A phenylalanine on one helix of MltG is the landmark of this site, with the nanobody's binding loops gathered around its ring. The target, endolytic transglycosylase MltG from an Actinomycetes bacterium, belongs to a family of enzymes that cut cell wall glycan strands. Everything said here about structures and binding comes from computational prediction, with nothing measured.

Target sequence: MLVIASMVEKEAIAPDERPKIAAVIYNRLHARMPLGIDATIRYALNVPGTQPLHQSQLANPTPYNTRLHAGLPPGPIANPGLASIQAAAHPAHVDYLYFVRKPDKVHHFFTASFAAFQAYASSHGF

Starting nanobody: QVQLQESGGGLVQAGGSLRLSCAASGSISRNNAMGWYRQAPGKQRELVAAISRDGSTNYANSVKGRFTISRDNAANTVYLQMNSLKPEDTAVYYCNVFEQVSINTVRQYWGQGTQVTVSS

Modelled complex:
């Protein structure tokens, strides 16, 4: 739970989205999909959020690299706040697998369908 | 890092058929969709059809029932079977790959385009 909460802490922007982000994490774990949470790579390699991740860093074989390894990283990547802990304990009851930031840079579009995800991203200039 | 090669375009009479193919070279994440957009002169590029790795499809309303998208996941190749072609289908058709590279980051790749011309 604490590991999931730490990832919710790093991914959430809008407060009301924490339970949905937690749901995506649990749903990907159940589907054996890689989490793809680059904050786990940043944590393992001590790369500040202000710096881009280089291709060699994105390919680093650390167990924290959630692009390469299915499942949870070996430990928490942050000290999660209460709201993130609560979201990890009580995820939204949704089937979402994908999300992408909306133009407002605060909220995300969530979906269970990759085709809908692609349609949204394409129509919003990604 | 991904290169797309379209083929199969050309000139066809109205009512005819064409089959487009597009092969992707390079590394694509497991969370991807491949598809086709088209652009006629003076118009915006529009989605024609897309297919995700799991086989889920999305079609523009204007092509439903006439076009069929399919893919070969092992070859990273997408196909568009275009039947009952109309002059308004005339456009440059662009292969597209859409991938989620991380949970909050996506990338798109575009081919060079292949001309489809439907004469009346």
């Amino acid at each position: 739970m604490l590991v999931i909460a730490s990832m919710v802490e790093k991914e959430a922007i809008a407060p009301d989205e924490r339970p949905k982000i937690a749901a995506v994490i649990y749903n990907r774990l159940h589907a054996r999909m890689p989490l793809g949470i680059d904050a786990t790579i940043r944590y393992a390699l001590n790369v500040p959020g202000t710096q881009p991740l280089h291709q060699s860093q994105l390919a680093n074989p650390t167990p924290y690299n959630t692009r390469l390894h299915a499942g949870l990283p070996p430990g928490p990547i942050a000290n999660p706040g209460l709201a993130s802990i609560q979201a990890a304990a009580h995820p939204a009851h949704v089937d979402y697998l994908y999300f992408v930031r909306k133009p407002d840079k605060v909220h995300h579009f969530f979906t269970a369908s990759f085709a809908a995800f692609q349609a949204y991203a394409s129509s919003h200039g990604f | 890092q991904v290169q797309l090669q379209e083929s199969g375009g050309g000139l066809v009479q109205a009512g005819g058929s064409l089959r487009l193919s597009c092969a992707a070279s390079g590394s694509i994440s497991r969370n991807n969709a491949m598809g086709w957009y088209r652009q006629a002169p003076g118009k915006q590029r529009e989605l024609v059809a897309a297919i995700s790795r799991d086989g889920s499809t999305n079609y523009a309303n204007s092509v439903k029932g006439r076009f069929t998208i399919s893919r070969d996941n092992a070859a990273n190749t997408v196909y568009l079977q275009m039947n009952s072609l109309k002059p308004e289908d005339t456009a440059v058709y662009y292969c597209n790959v859409f991938e989620q590279v991380s949970i909050n980051t996506v990338r798109q790749y575009w081919g060079q385009g292949t001309q489809v011309t439907v004469s009346s």

Residues are numbered sequentially along each chain, without an antibody numbering scheme. In the starting model, the binder's Asn31 and Ala33 in CDR1, Ser52 in CDR2 and Phe98 in CDR3 all lay against that landmark, the target's Phe114. The rest of CDR3 reached across to the target's Phe117, a strand carrying Phe99 and a loop carrying Gly36. Each round mutated the best design so far and was judged against it.

Gln100Ile, applied to the starting nanobody, yielded a looser predicted binder. The binder's Gln100, in CDR3, had hydrogen-bonded to the target's Arg28 while resting against Phe117. Isoleucine could plausibly suit the ring but has no polar group to offer an arginine. The variant could not be placed reliably on the target, so that explanation remains an inference.

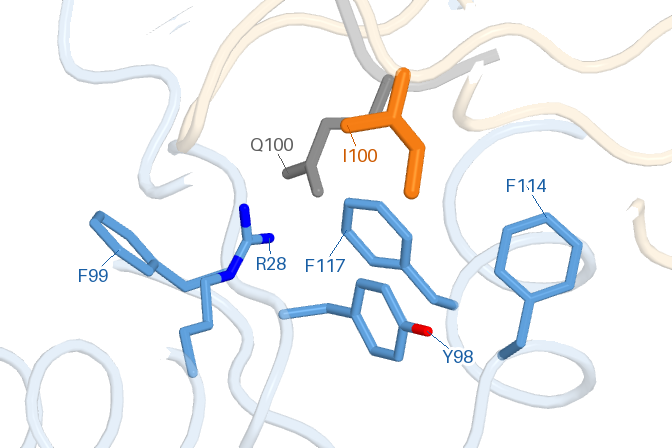
Gln100Ile near the target's Arg28, Phe114 and Phe117, with the old side chain in gray, the new one in orange and target residues in blue. In every panel, a dashed line is a polar contact in that particular model; the text goes by what most predictions agree on, which may be fewer bonds.

Following Phe98Arg, predicted affinity fell sharply. The binder's Phe98, also in CDR3, had nestled among Phe114, Phe117, Gln118 and Ala121 on the target helix. No dependable model of the variant emerged, but a flexible, charged arginine is probably a poor substitute for a flat ring on this largely nonpolar patch.

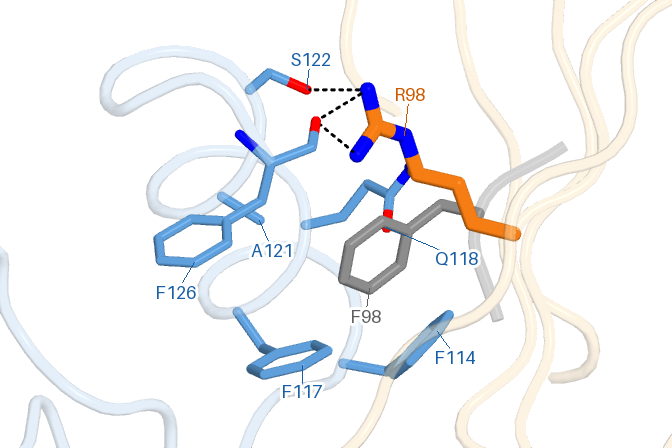
Phe98Arg beside the target's Phe114, Phe117, Gln118 and Ala121.

My guess from the predictions is that Ala33Trp + Asn104Gly weakened binding greatly. The binder's small Ala33 had touched the target's Phe114, and its Asn104 in CDR3 had hydrogen-bonded to the target's Glu11. Tryptophan may have crowded the first spot, while glycine removed the side chain at the second and may have loosened the loop. With both changed and the binding position uncertain, neither could be singled out.

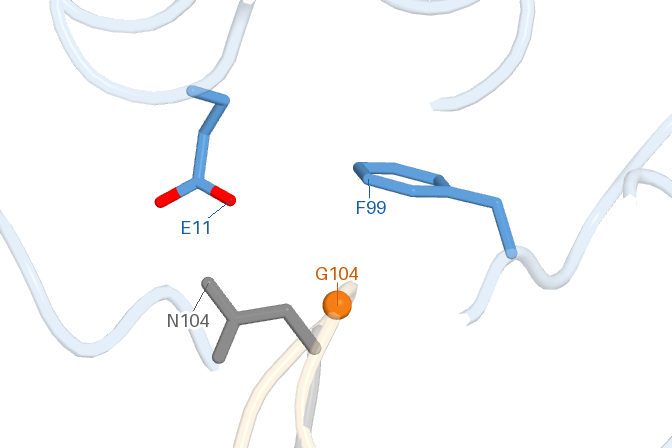
Asn104Gly with the target's Glu11 and Phe99.

Ser102Gln gave a weaker binder in the prediction. The binder's Ser102, in the middle of CDR3, had only grazed the target's Gly36, Asp38 and Arg67, so there was little contact to lose. The longer glutamine may not have fitted so close to the target, though the variant's placement was too uncertain to tell.

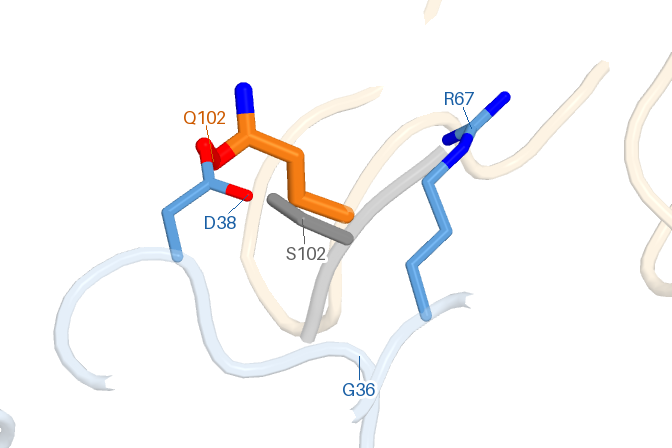
Ser102Gln near the target's Gly36, Asp38 and Arg67.

After Asn31Asp, computed affinity held about steady. Aspartate is nearly the same shape as asparagine, and it leaned on the target's Phe114 as before. Elsewhere, the binder's Ser102 picked up a hydrogen bond to the target's Asp38. The added charge brought no evident advantage, and the starting design stayed in place.

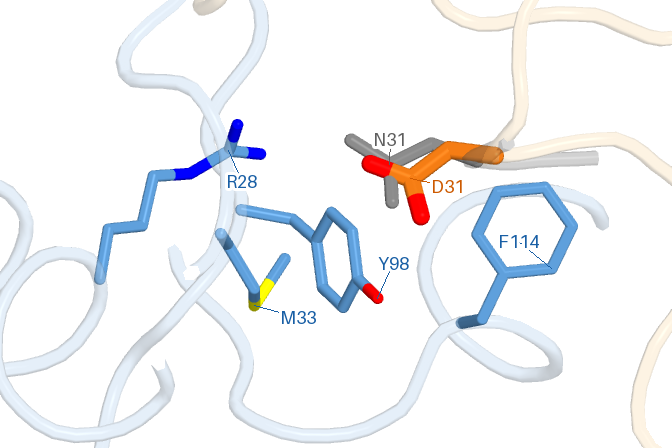
Asn31Asp with the target's Arg28, Met33, Tyr98 and Phe114.

The modelling suggested that Gln100Glu strengthened binding. The hydrogen bond to the target's Arg28 became a salt bridge, and the side chain kept its contact with Phe117. Glutamate offers the reach of glutamine plus a charge complementary to arginine, an explanation that also fits the poor showing of isoleucine here.

Nearby, the binder's Ser102 bonded to the target's Asp38. The binder's Asn104 let go of the target's Glu11 and formed hydrogen bonds with the backbone of the target's Phe99 and Arg101. Gln100Glu was carried forward.

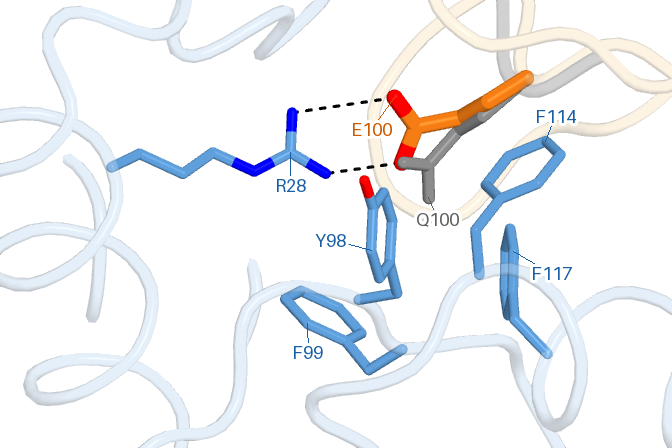
Gln100Glu with the target's Arg28, Tyr98, Phe114 and Phe117.

Phe98Tyr + Asn104Gln produced a much looser predicted binder. The new tyrosine hydrogen-bonded to the backbone of the target's Ser122 but no longer lay against Phe117. The binder's Glu100 also lost the target's Phe117, and its Val106 lost the target's Phe126. Gln104 bonded to the target's Glu11 and His108, but gave up the backbone bonds that asparagine had made to the strand. New hydrogen bonds apparently did not repay the lost fit, although the two mutations could not be separated.

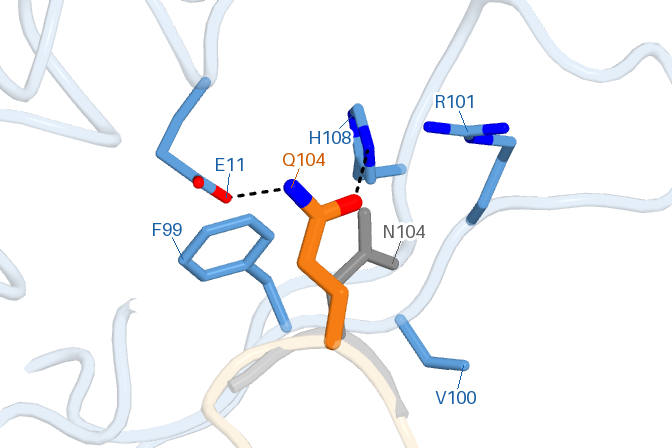
Asn104Gln with the target's Glu11, Phe99, Arg101 and His108.

With Ala33Ser + Val106Pro, predicted affinity was maintained. The binder's Ser33 still touched the target's Phe114, while Pro106 in CDR3 added the target's Val100 and Ala121 to valine's contacts with Phe117 and Phe126. However, the nanobody shifted on the target. Its Glu100 lost the salt bridge to Arg28, and its Glu99 formed one with the target's Arg67. Gains and losses may have cancelled, and the pair was not kept.

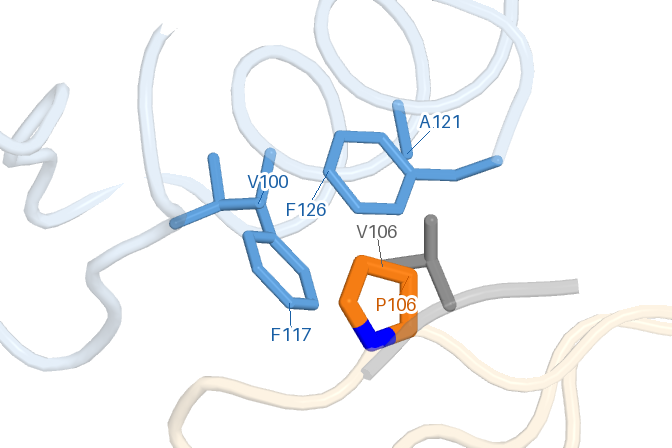
Val106Pro among the target's Val100, Phe117, Ala121 and Phe126.

Val101Ile + Gln108Glu, going by the models, left binding essentially unchanged. The binder's residue 101 hydrogen-bonded to the target's Arg67 through its backbone, which isoleucine could do as well as valine. At the end of CDR3, the binder's residue 108 traded a bond to the backbone of the target's Phe126 for one to Ser122. Neither mutation was retained.

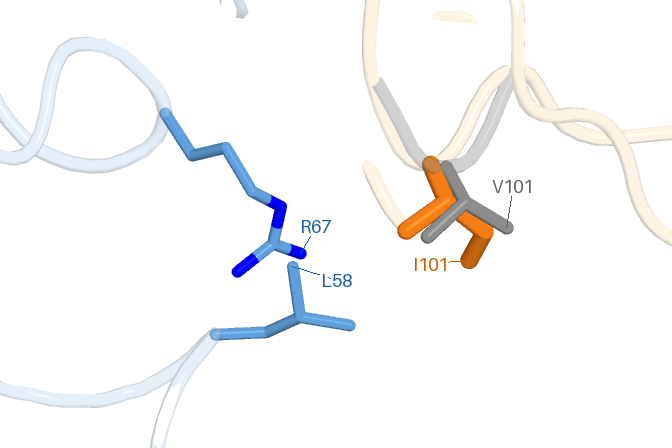
Val101Ile near the target's Leu58 and Arg67.

Ala33Ser + Ser52Ile yielded a tighter predicted binder. This time the binder's Ser33 both touched the target's Phe114 and hydrogen-bonded to Gln118, something alanine's methyl group cannot do. In CDR2, Ile52 settled against the Phe114 ring, which serine had only brushed. A small polar group beside the glutamine and a larger nonpolar one beside the ring both made chemical sense, but their shares of the gain were unknown. Both joined the best design so far.

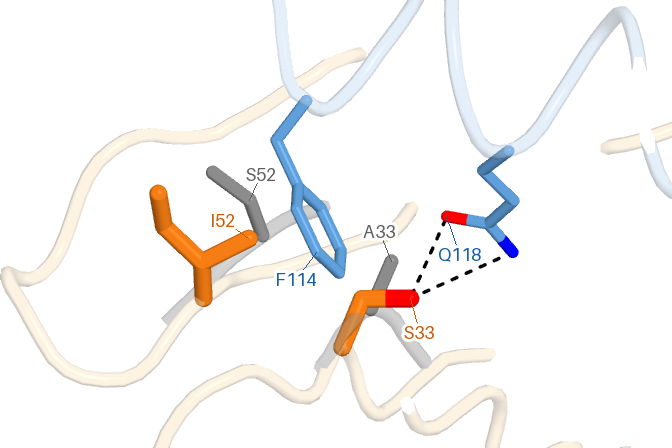
Ala33Ser + Ser52Ile beside the target's Phe114 and Gln118.

Modelled affinity after Ser29Phe dropped steeply. The binder's Ser29, in CDR1, had made only glancing contact with the target's Arg67, and the variant had no trustworthy binding position. A bulky ring might have clashed or reshaped the loop, but the contacts did not explain a loss this large.

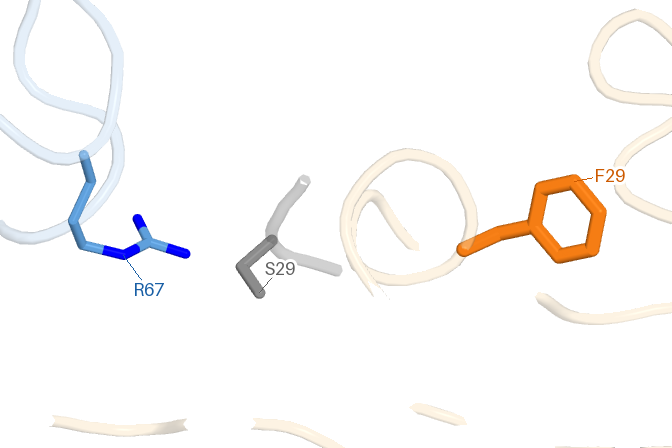
Ser29Phe near the target's Arg67, with the variant overlaid on the earlier design's pose.

My reading of the prediction is that Ser33Gly + Asn58Ser weakened binding considerably. Glycine lost the hydrogen bond to the target's Gln118 and hardly reached Phe114. The binder's residue 58, in CDR2, lost a faint contact with the target's Ala115. Farther away, the binder's Asn104 returned to the target's Glu11 and dropped its bonds to Phe99, Arg101 and His108. Stripping the side chain from position 33 seemed the likelier cause, though it was not tested alone.

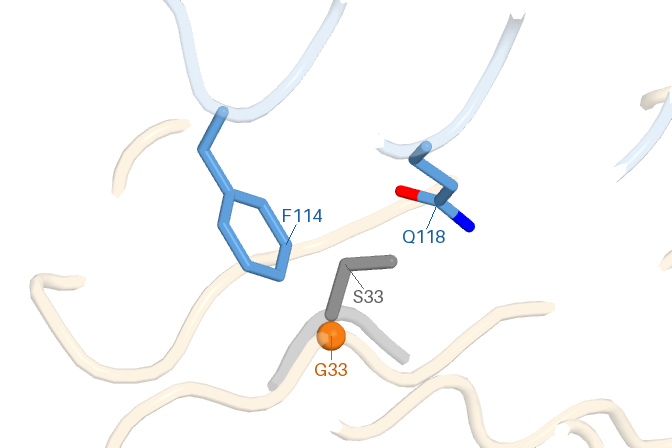
Ser33Gly with the target's Phe114 and Gln118.

Ser102Thr + Ile103Leu gave a binder predicted to be on a par with the best design so far. Threonine lay against the target's Gly36 and Asp38 without serine's hydrogen bond. Leucine kept the backbone-to-backbone bond with Gly36 and the contacts with the target's Ile37 and Phe99, while losing touch with Arg28. This stretch of CDR3 seemed to tolerate side chains of similar size and character. The pair was set aside.

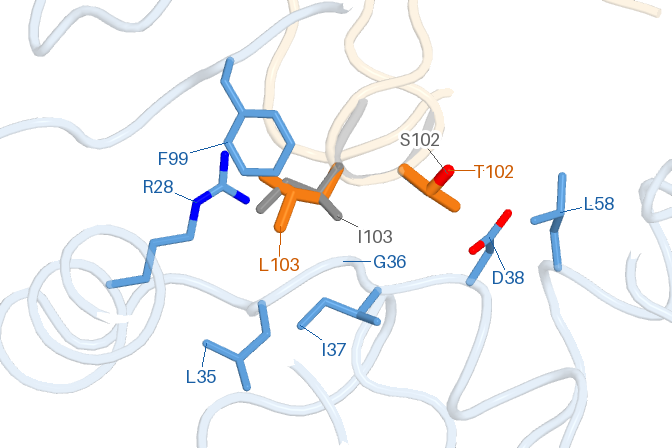
Ser102Thr + Ile103Leu with the target's Arg28, Gly36, Ile37, Asp38 and Phe99.

Following Ser29Ala + Arg30Lys, expected affinity stayed about level. These CDR1 residues had only skimmed the target's Arg67 and Pro34, respectively, and their replacements made no consistent contact. Alanine's acceptability suggested that the earlier trouble at position 29 came from phenylalanine's bulk more than from losing serine's hydroxyl. Neither change was adopted.

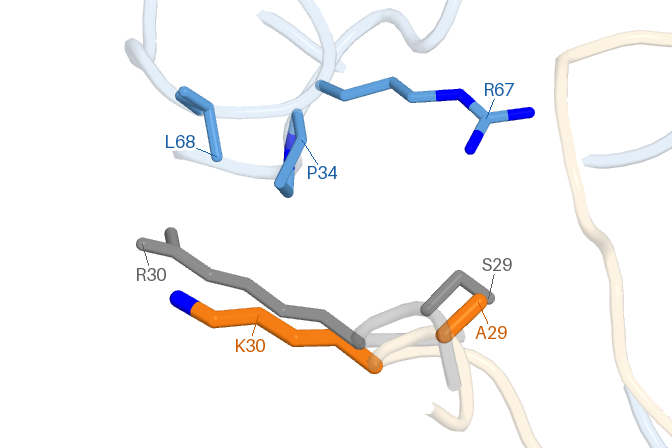
Ser29Ala + Arg30Lys near the target's Pro34, Arg67 and Leu68.

Ile52Ser + Arg53Ser appeared from the models to make little difference to binding. The binder's residue 52 went back to brushing the target's Phe114, and residue 53 had no lasting contact in either form. Meanwhile, the binder's Asn31 came against Phe114 and its Ser102 bonded to the target's Arg67. Ile52 therefore looked dispensable in this combination, hinting that Ser33 mattered to the earlier gain. The best design so far kept Ile52 and Arg53.

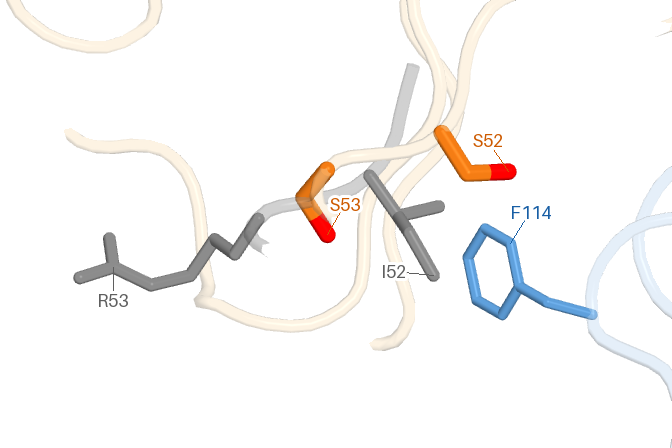
Ile52Ser + Arg53Ser with the target's Phe114.

Val106Pro + Arg107Glu made for a tighter binder in the prediction. Proline again touched the target's Val100, Phe117, Ala121 and Phe126, and this time the binder's Glu100 kept its salt bridge and also met the target's Tyr98. Backbone hydrogen bonds from the binder's Val101 and Asn104 were lost.

Proline's compact ring may have filled the nonpolar hollow while stiffening CDR3. Yet it had brought no net gain in its earlier pairing, and Glu107, which like the arginine made no regular target contact, could have acted through charge or loop shape. Both mutations were carried forward.

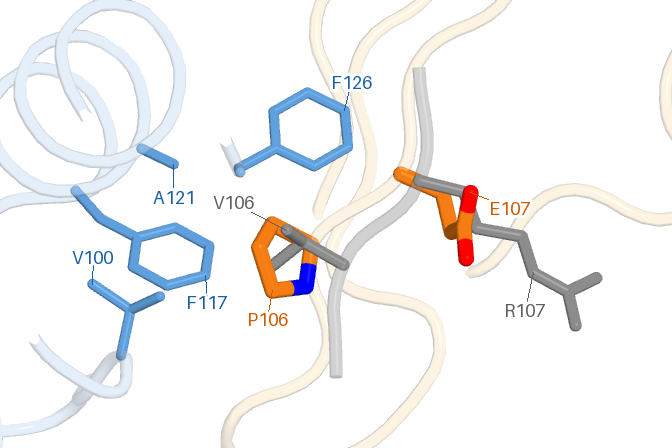
Val106Pro + Arg107Glu with the target's Val100, Phe117, Ala121 and Phe126.

With Phe98Tyr + Ile103Thr, computed affinity decreased sharply, and the variant could not be positioned with confidence. The binder's Ile103 had lain against the target's Arg28, Gly36, Ile37 and Phe99, a mostly nonpolar seat for which threonine is small and polar. Tyrosine added a hydroxyl to the ring facing the target helix. Both rounds containing Phe98Tyr fared very badly, which cast suspicion on it without isolating it.

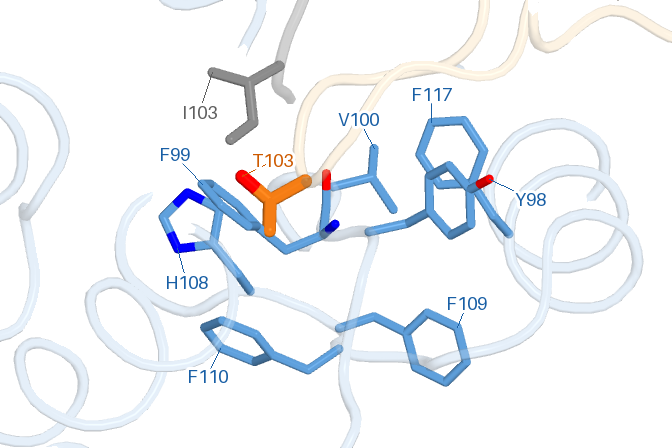
Ile103Thr, overlaid on the earlier design's pose, with the target's Tyr98, Phe99, Val100 and Phe117.

My guess, based on the modelling, is that Ile28Leu + Asn104Ser left binding about where it was. The binder's residue 28, in CDR1, stayed clear of the target. Ser104 kept contact with the target's Phe99 but lost Val100 and the hydrogen bonds to Arg101 and His108. Those bonds were apparently not essential here, so their loss may not explain the earlier setbacks either. The pair was not kept.

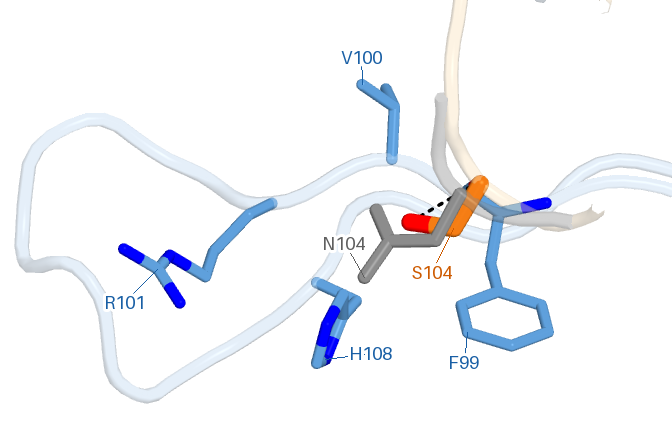
Asn104Ser with the target's Phe99, Val100, Arg101 and His108.

The best design overall carried Ala33Ser + Ser52Ile + Gln100Glu + Val106Pro + Arg107Glu. It was predicted to bind far better than the starting nanobody, with moderate confidence in the modelled interface.

Final nanobody: QVQLQESGGGLVQAGGSLRLSCAASGSISRNNSMGWYRQAPGKQRELVAAIIRDGSTNYANSVKGRFTISRDNAANTVYLQMNSLKPEDTAVYYCNVFEEVSINTPEQYWGQGTQVTVSS

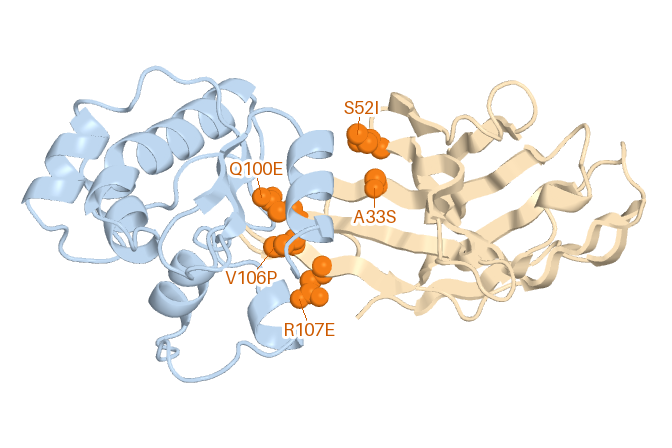
The final complex, with the target in pale blue, the binder in pale orange and side chains that differ from the start as orange spheres.

For this target, the predictions favor nonpolar cover over its aromatic residues, supported by well-placed polar groups. On the binder, that means phenylalanine at 98 against the target's Phe114 and Phe117, and glutamate at 100 to pair with the target's Arg28, the only gain traced to a single mutation. Binder position 103 suits isoleucine or leucine beside the target's Ile37 and Phe99, with its backbone bonded to Gly36. Proline at binder position 106, kept together with Glu107, fits the hollow by the target's Phe117 and Phe126. Binder position 33 favors a small side chain, with serine able to reach the target's Gln118. Positions 102 and 104 of the binder suit short polar residues, and isoleucine at 52 appears optional.

The predictions argue against arginine at binder position 98, isoleucine at 100, a large ring at 29 and a longer side chain at 102. With less certainty, since these came only in pairs, they also disfavor tyrosine at 98, tryptophan or glycine at 33, threonine at 103, and glycine or glutamine at 104.